# Shaping a minibinder for PqqD

The target is coenzyme PQQ synthesis protein D (PqqD) from Dermacoccaceae, possibly one domain of it: MADLVIGERVGWVCTDDTLYVAKLPDGPLMAMNETAAAIWGACQAGTSREGLIRDLAAHYDMPPSELAPEVDRFVVELLAVGILRER

The starting design is an 81-residue minibinder: SDELKEILRRLRALIRKLYGSFGLSLVVAFPLDEDDDDDDDEDIRMMKRNARRIFRYLLRAANGEDEDDEDEDYYFGINYN

Predicted starting complex, target first:
Amino acid sequence: MADLVIGERVGWVCTDDTLYVAKLPDGPLMAMNETAAAIWGACQAGTSREGLIRDLAAHYDMPPSELAPEVDRFVVELLAVGILRER
Amino acid sequence: SDELKEILRRLRALIRKLYGSFGLSLVVAFPLDEDDDDDDDEDIRMMKRNARRIFRYLLRAANGEDEDDEDEDYYFGINYN
């Protein structure tokens, strides 16, 4: 139902394998690892939490139950700071 | 710009030195309203400084202050909505 999308007034810069994302104008700035950057990319197009977990589990050949807690924690943190939002 | 590329490289090196490959953590967050802790060592101070500089770059770009330096070594964007 609800999609995860990029929050308002969010900037990013990417080099090589590291993504930096900022909520403007007050912060924070976050450095994201490769997995977080993949989640970020999916959210640019819009995705559900369940869809995101399913796609990552298939990509890494892991049970969804092993990924879900880390993905949920990441999403909750980014929603709290406004780097992501629900649409 | 060559200056932004150097800031990005330095921050990545400091994050790797201090946090390794992030382990199980997916992000390292830099609150931008902190005062320096007197116990911060130099690597932590430099990391906070470089993070602030990257943040200022993004803020200037978001405010329409020109950053027309296209560079194949990095890619950036702003969501204005």
């Amino acid at each position: 139902m609800a999609d995860l999308v990029i929050g308002e007034r969010v900037g990013w810069v990417c080099t090589d394998d590291t993504l930096y994302v900022a909520k403007l104008p007050d912060g924070p700035l976050m450095a994201m690892n490769e997995t977080a950057a993949a989640i970020w990319g999916a959210c640019q197009a819009g995705t559900s939490r369940e869809g995101l977990i399913r796609d990552l589990a298939a990509h890494y050949d892991m049970p969804p139950s092993e990924l879900a807690p880390e993905v949920d924690r990441f999403v909750v943190e980014l929603l709290a700071v406004g780097i992501l939002r629900e649409r | 710009s060559d200056e932004l590329k150097e800031i990005l490289r330095r921050l990545r090196a400091l994050i790797r030195k201090l946090y390794g490959s992030f382990g199980l953590s997916l992000v390292v967050a830099f609150p931008l309203d902190e005062d320096d802790d007197d116990d911060d060592d130099e690597d932590i101070r430099m990391m906070k400084r470089n993070a602030r500089r990257i943040f200022r770059y993004l803020l200037r770009a978001a405010n329409g202050e020109d950053e027309d330096d296209e560079d194949e070594d990095y890619y950036f964007g702003i969501n204005y909505n």

The site lies mostly along the target's strands. The binder pairs its backbone with target Leu29 to Asn33 and, through its C-terminal region, with target Arg9 to Cys14. Its helices cover the target's Val13, Tyr20 and the turn around Pro25, while a loop reaches target Phe74. All structures and binding effects described here come from computation, not experiment.

## 1. What does L8Q + L11S do?

Predicted binding is weaker, so the starting design stays. Both leucines sit on the binder's first helix and touch target Tyr20, with Leu8 also reaching target Val13 and Thr15. Neither polar replacement keeps a steady contact, which suggests that this patch prefers nonpolar cover.

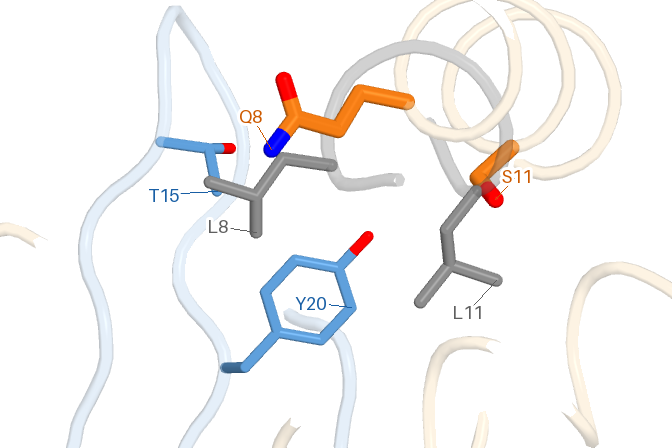
L8Q + L11S near target Thr15 and Tyr20, with the old binder overlaid on the new pose, old side chains gray, new ones orange and target residues blue. These views use one predicted model apiece and draw its polar contacts as dashes; the text goes by what most predictions agree on, which may be fewer bonds.

## 2. How does F55A + L58S fare?

It ranks far worse and is dropped. On the binder's second helix, Phe55 lies against target Ala22 and Leu24 to Gly27, and Leu58 against target Gly11 and Trp12. With both shortened, the binder cannot be placed reliably. Lost hydrophobic bulk is a likely cause, though each swap's share is unknown.

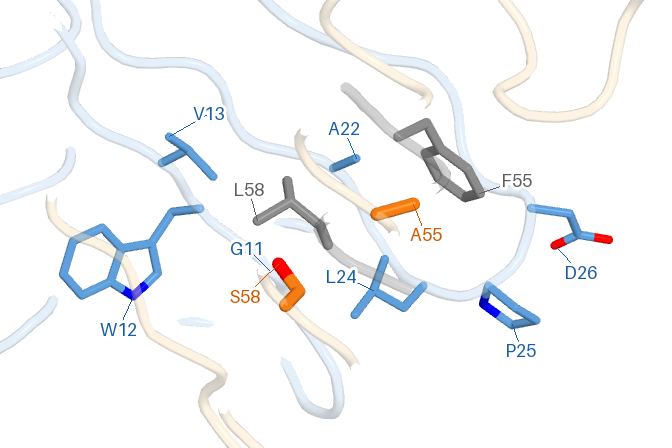
F55A + L58S with target Gly11 to Val13, Ala22 and Leu24 to Asp26.

## 3. What comes of V27H + F55W?

The ranking is about the same, and neither swap is kept. On the binder's first strand, His27 retains valine's contacts with target Met32 and Phe74, adds Met30 and hydrogen-bonds to Glu77. Binder Trp55 touches only target Pro25, bonding to its backbone. A gain may offset a loss, or both swaps may matter little.

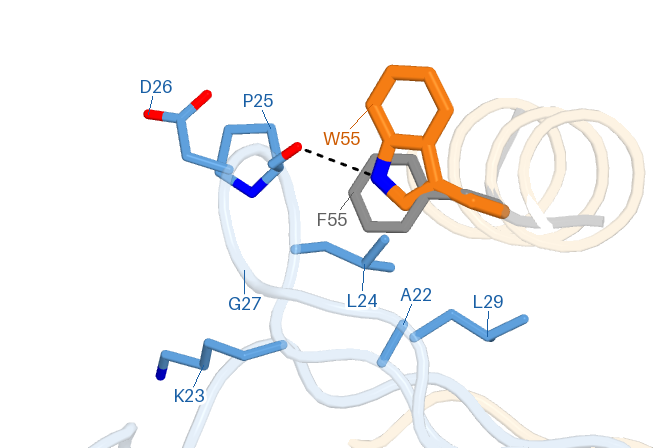
F55W with target Ala22 to Gly27 and Leu29.

## 4. What about F55L alone?

Predicted binding is essentially unchanged, so Phe55 stays. Binder Leu55 touches just Asp26 of the target stretch that the ring covered. Phenylalanine's broad contact therefore seems dispensable, at least when a sizeable nonpolar side chain replaces it.

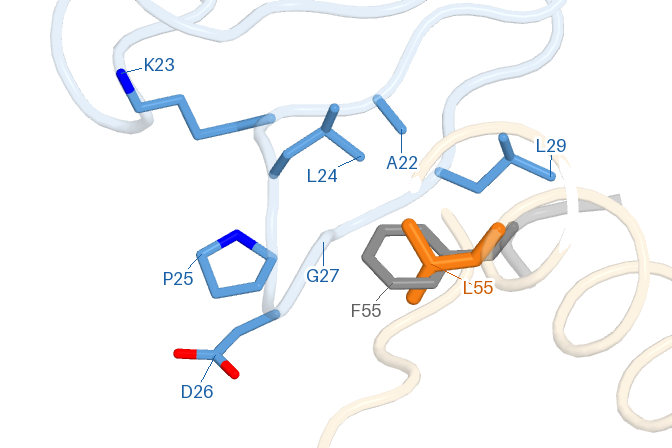
F55L beside target Ala22 to Gly27 and Leu29.

## 5. Where does V27I + A29H land?

It ranks about level with the start and is set aside. Binder Ile27 trades target Met32 and Phe74 for Met30, while binder His29 leaves Met30 to pair with the backbone of target Leu29. The bond to target Asn33 passes from binder Ser25 and Leu26 to Gly23. The strand appears to slip into another register at little cost.

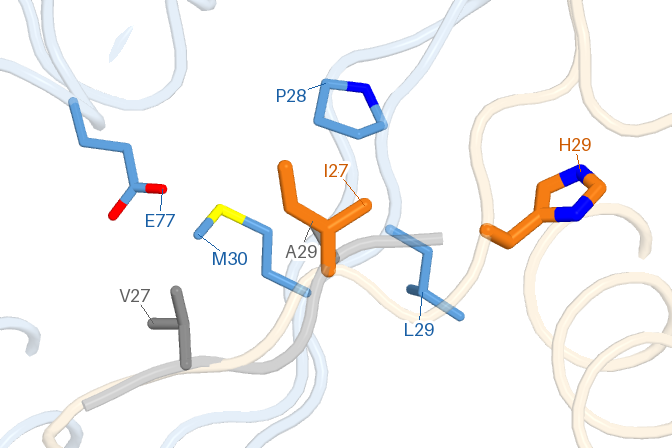
V27I + A29H near target Pro28, Leu29, Met30 and Glu77, with the old binder overlaid on the new pose.

## 6. What is the effect of L8M + L32M?

Predicted binding is stronger, making this the best design so far. Binder Met8 keeps leucine's contacts with target Val13, Thr15 and Tyr20, adding Cys14 and a backbone hydrogen bond to Tyr20. In a binder loop, Met32 rests on target Gly27, which leucine only grazed. Long, flexible methionine may fit these surfaces more closely, but neither swap can be credited alone.

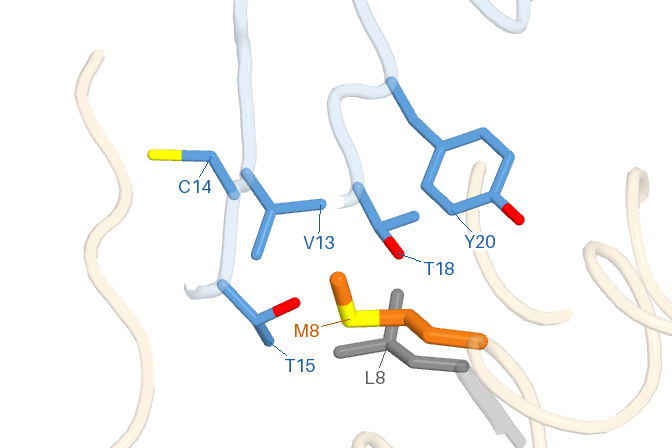
L8M with target Val13, Cys14, Thr15, Thr18 and Tyr20.

## 7. How does V28L + Y74P compare?

This variant ranks worse than the best design so far and is discarded. Binder Leu28 still pairs with target Ala31, and binder Pro74 still touches target Val13 and Thr15. Elsewhere, binder Phe22 loses target Ala31 and Asn33, and binder Arg12 loses its bond to target Tyr20. Leucine may crowd its neighbors, or proline may strain the binder's third helix.

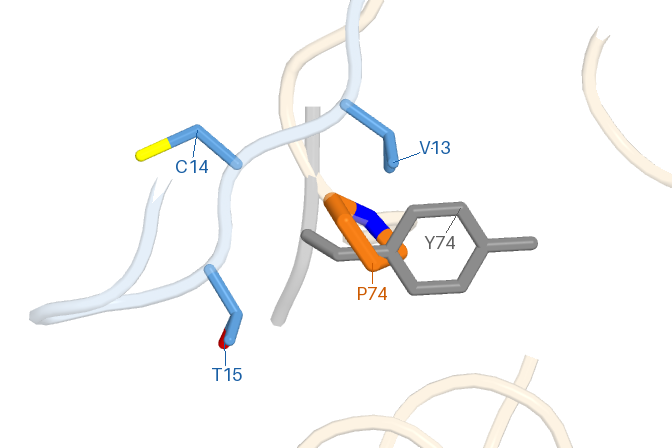
Y74P with target Val13, Cys14 and Thr15.

## 8. What happens with L58F + F76P?

The ranking hardly moves, and the pair is left behind. Binder Phe58 extends leucine's footprint on target Gly11 to Val13 out to Tyr20, Ala22 and Leu29. However, binder position 76 loses target Val13 on becoming proline, and binder Met8 loses target Val13 and Cys14. Contact seems mostly to be redistributed.

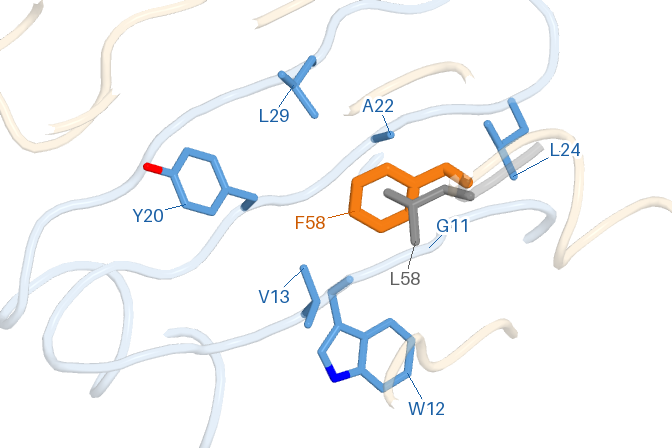
L58F with target Gly11 to Val13, Tyr20, Ala22, Leu24 and Leu29.

## 9. What does Y75D bring?

It ranks better and is carried forward. Tyr75, on the binder's third helix, touches target Cys14 and pairs with its backbone, whereas Asp75 has no steady partner. The binder's tail rearranges: Ile78 meets target Val13, and Asn79 takes over from Gly77 in pairing with target Trp12. The benefit is probably indirect, perhaps a better-seated tail.

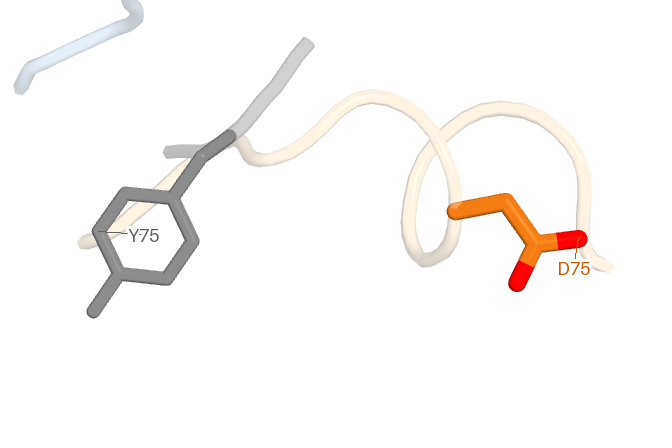
Y75D with the old binder overlaid on the new pose and no target residue near enough to draw.

## 10. How does F22A + F30T turn out?

Predicted binding is far weaker, so both phenylalanines stay. Binder Phe22 lies against target Ala31 and Asn33, and binder Phe30 both touches and pairs with target Leu29. Their replacements hold no steady contact, the pose shifts, and binder Leu26 loses target Asn33, Thr35 and Phe74. One or both rings likely help position the loop and strand.

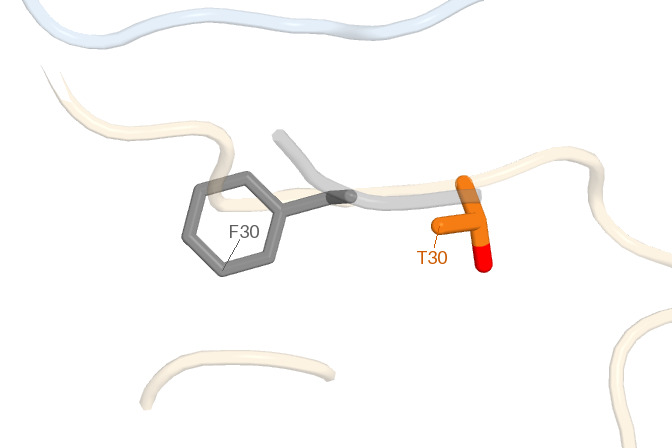
F30T with the old binder overlaid on the new pose and no target residue in drawing range.

## 11. What follows from V27F + A62L?

The variant ranks worse and is not kept. Binder Phe27 adds target Met30 and Glu77 to valine's contacts, and binder Leu62, on the second helix, settles against target Leu24, which alanine only brushed. The added contacts do not explain the decline.

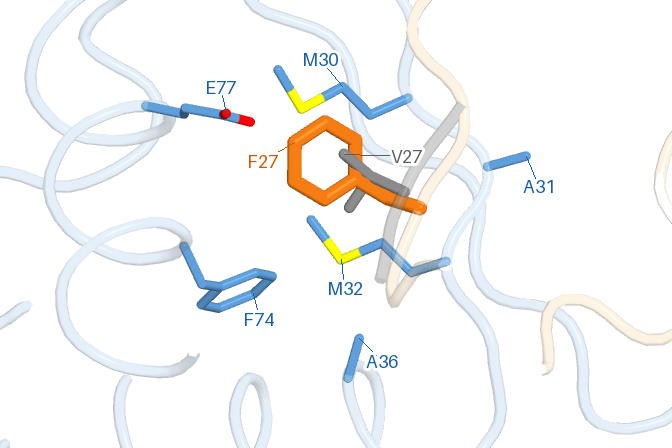
V27F with target Met30 to Met32, Ala36, Phe74 and Glu77.

## 12. What does L26N + F30A do?

It ranks far worse and is rejected. Binder Leu26 and Phe30 pair with target Asn33 and Leu29 at opposite ends of the same stretch, with Leu26 also leaning on target Thr35 and Phe74. After the swaps, no dependable pose emerges. Asparagine and alanine can still form backbone bonds, so the missing nonpolar bulk is the likelier cause.

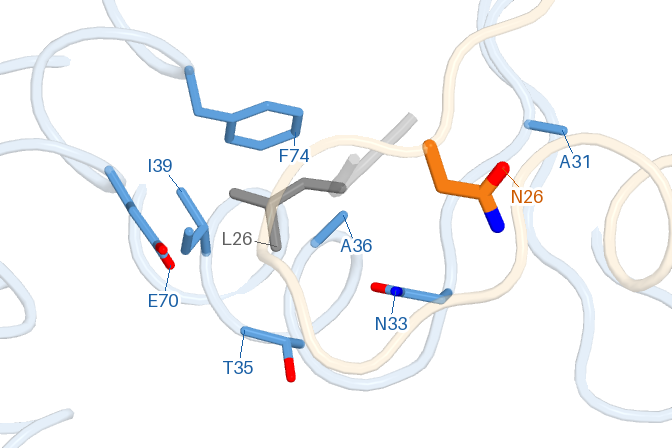
L26N with target Ala31, Asn33, Thr35, Ala36, Ile39, Glu70 and Phe74.

## 13. How does V28Q + N79L fare?

Predicted binding is weaker, and the swaps are dropped. Binder Gln28 keeps the backbone bond to target Ala31. Binder Leu79 moves from target Trp12 to Ile6, Arg9 and Val10, while binder Asn81 loses target Ile6 and Arg9. The tail's slip may be costly, as may the loss of strand-favoring valine, since both variants replacing binder Val28 rank worse.

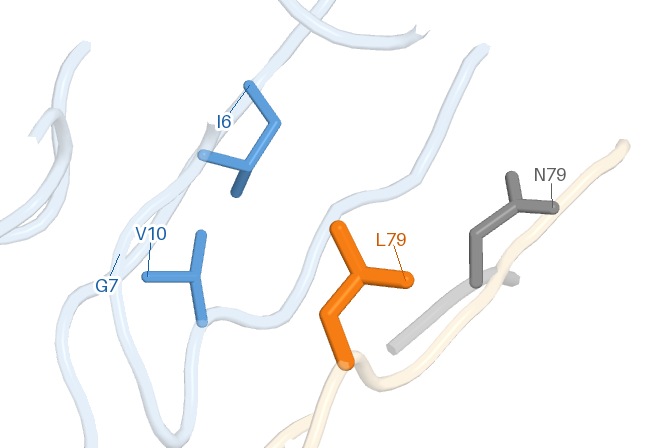
N79L near target Ile6, Gly7 and Val10, with the old binder overlaid on the new pose.

## 14. Where does V27F + F30L land?

It ranks worse, leaving the best design so far in place. Binder Phe27 reaches beyond valine's partners to target Met30, Arg73, Glu77 and Leu78. Binder Leu30 retains target Leu29 and adds Tyr20 and Ala31, while binder Met32 trades target Gly27 for Leu29. Both Phe27 variants decline despite wider contact, hinting at a poor fit, though that swap is never tested alone.

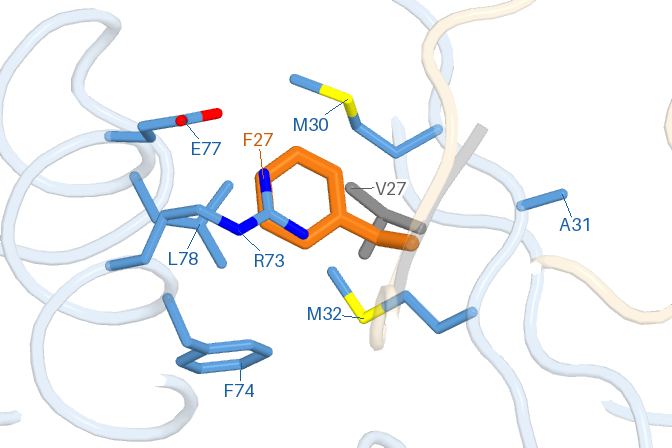
V27F with target Met30 to Met32, Arg73, Phe74, Glu77 and Leu78.

## 15. What comes of L24G + F55Y?

Predicted binding is stronger, and both swaps are adopted. Binder loop position 24 only skims target Glu70, before and after. Binder Tyr55 keeps most of phenylalanine's contacts, adds target Pro28 and Leu29, and hydrogen-bonds to the target backbone at Lys23, Pro25, Asp26 and Gly27. A hydroxyl can both donate and accept such bonds, which plausibly suits this turn, although the glycine may contribute too.

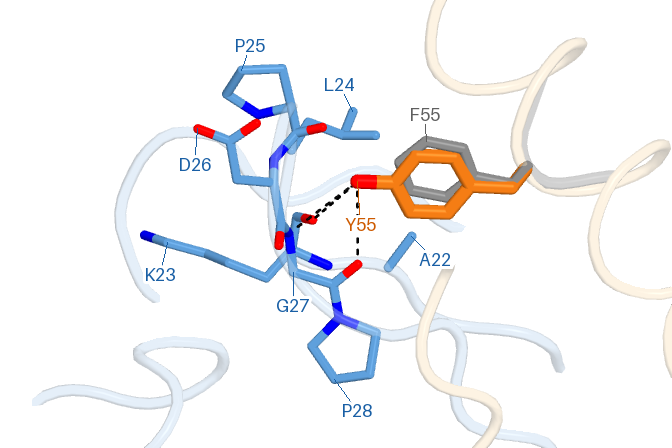
F55Y with target Ala22 to Pro28.

## 16. What about Y57F?

It ranks about the same and is not adopted. Neither ring makes steady target contact from this spot on the binder's second helix, so the hydroxyl seems unimportant to the interface. Binder Phe76 loses target Val13 without evident cost.

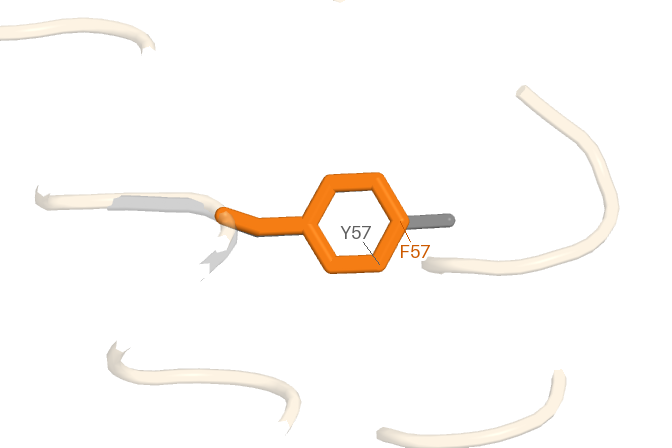
Y57F with no target residue close enough to draw.

## 17. What happens with K5L + I44L?

Predicted binding stays much the same, so neither swap is retained. Unlike lysine, Leu5 on the binder's first helix touches target Thr15, while position 44 on its second helix still has no steady partner. Binder Arg9 gains a salt bridge to target Asp16. These additions may be too peripheral to matter.

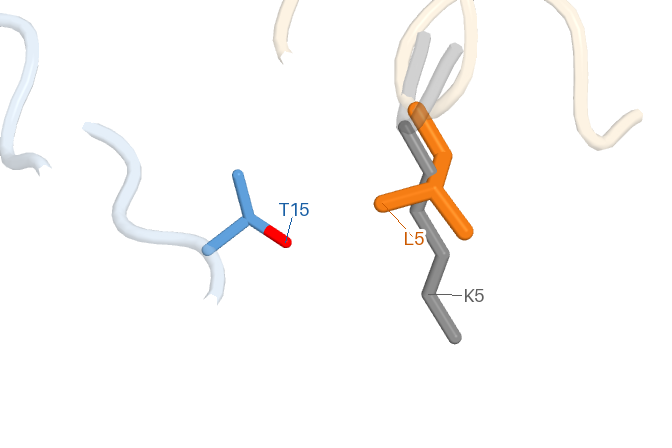
K5L with target Thr15.

## Which design ranks best overall?

Variant 15, carrying L8M + L24G + L32M + F55Y + Y75D, ranks far better than the start and has a confidently predicted interface.

Its sequence is: SDELKEIMRRLRALIRKLYGSFGGSLVVAFPMDEDDDDDDDEDIRMMKRNARRIYRYLLRAANGEDEDDEDEDYDFGINYN

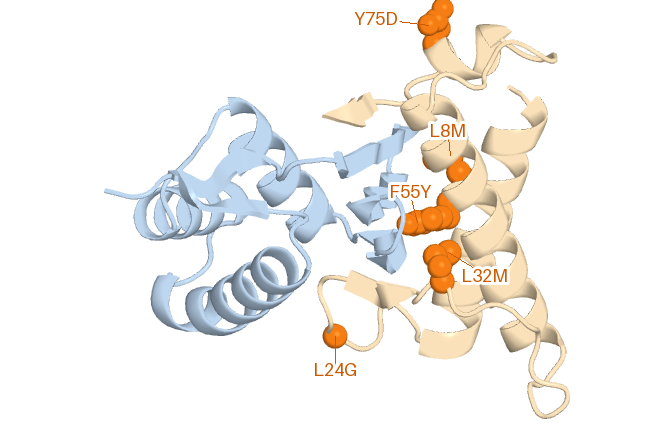
The final complex, with the target pale blue, the binder pale orange and side chains that differ from the start as orange spheres.

## What does PqqD want from a binder?

The predictions favor a strand paired along target Leu29 to Asn33, supported by large nonpolar side chains at binder positions 22, 26 and 30, with compact valines at 27 and 28. Over target Val13 and Tyr20, they favor hydrophobic cover from binder Met8, Leu11 and Leu58. At the target's Pro25 turn, the preferred design offers Tyr55, combining a ring with a hydrogen-bonding tip. In the binder's tail, aspartate outranks tyrosine at 75, accompanied by Asn79 pairing with target Trp12.

The predictions disfavor small or polar replacements at the binder pairs 8 and 11, 55 and 58, 22 and 30, and 26 and 30. Phenylalanine at binder position 27 and replacements for Val28 also merit caution, though the evidence comes from paired swaps. Wider contact alone is no reliable route to stronger predicted binding.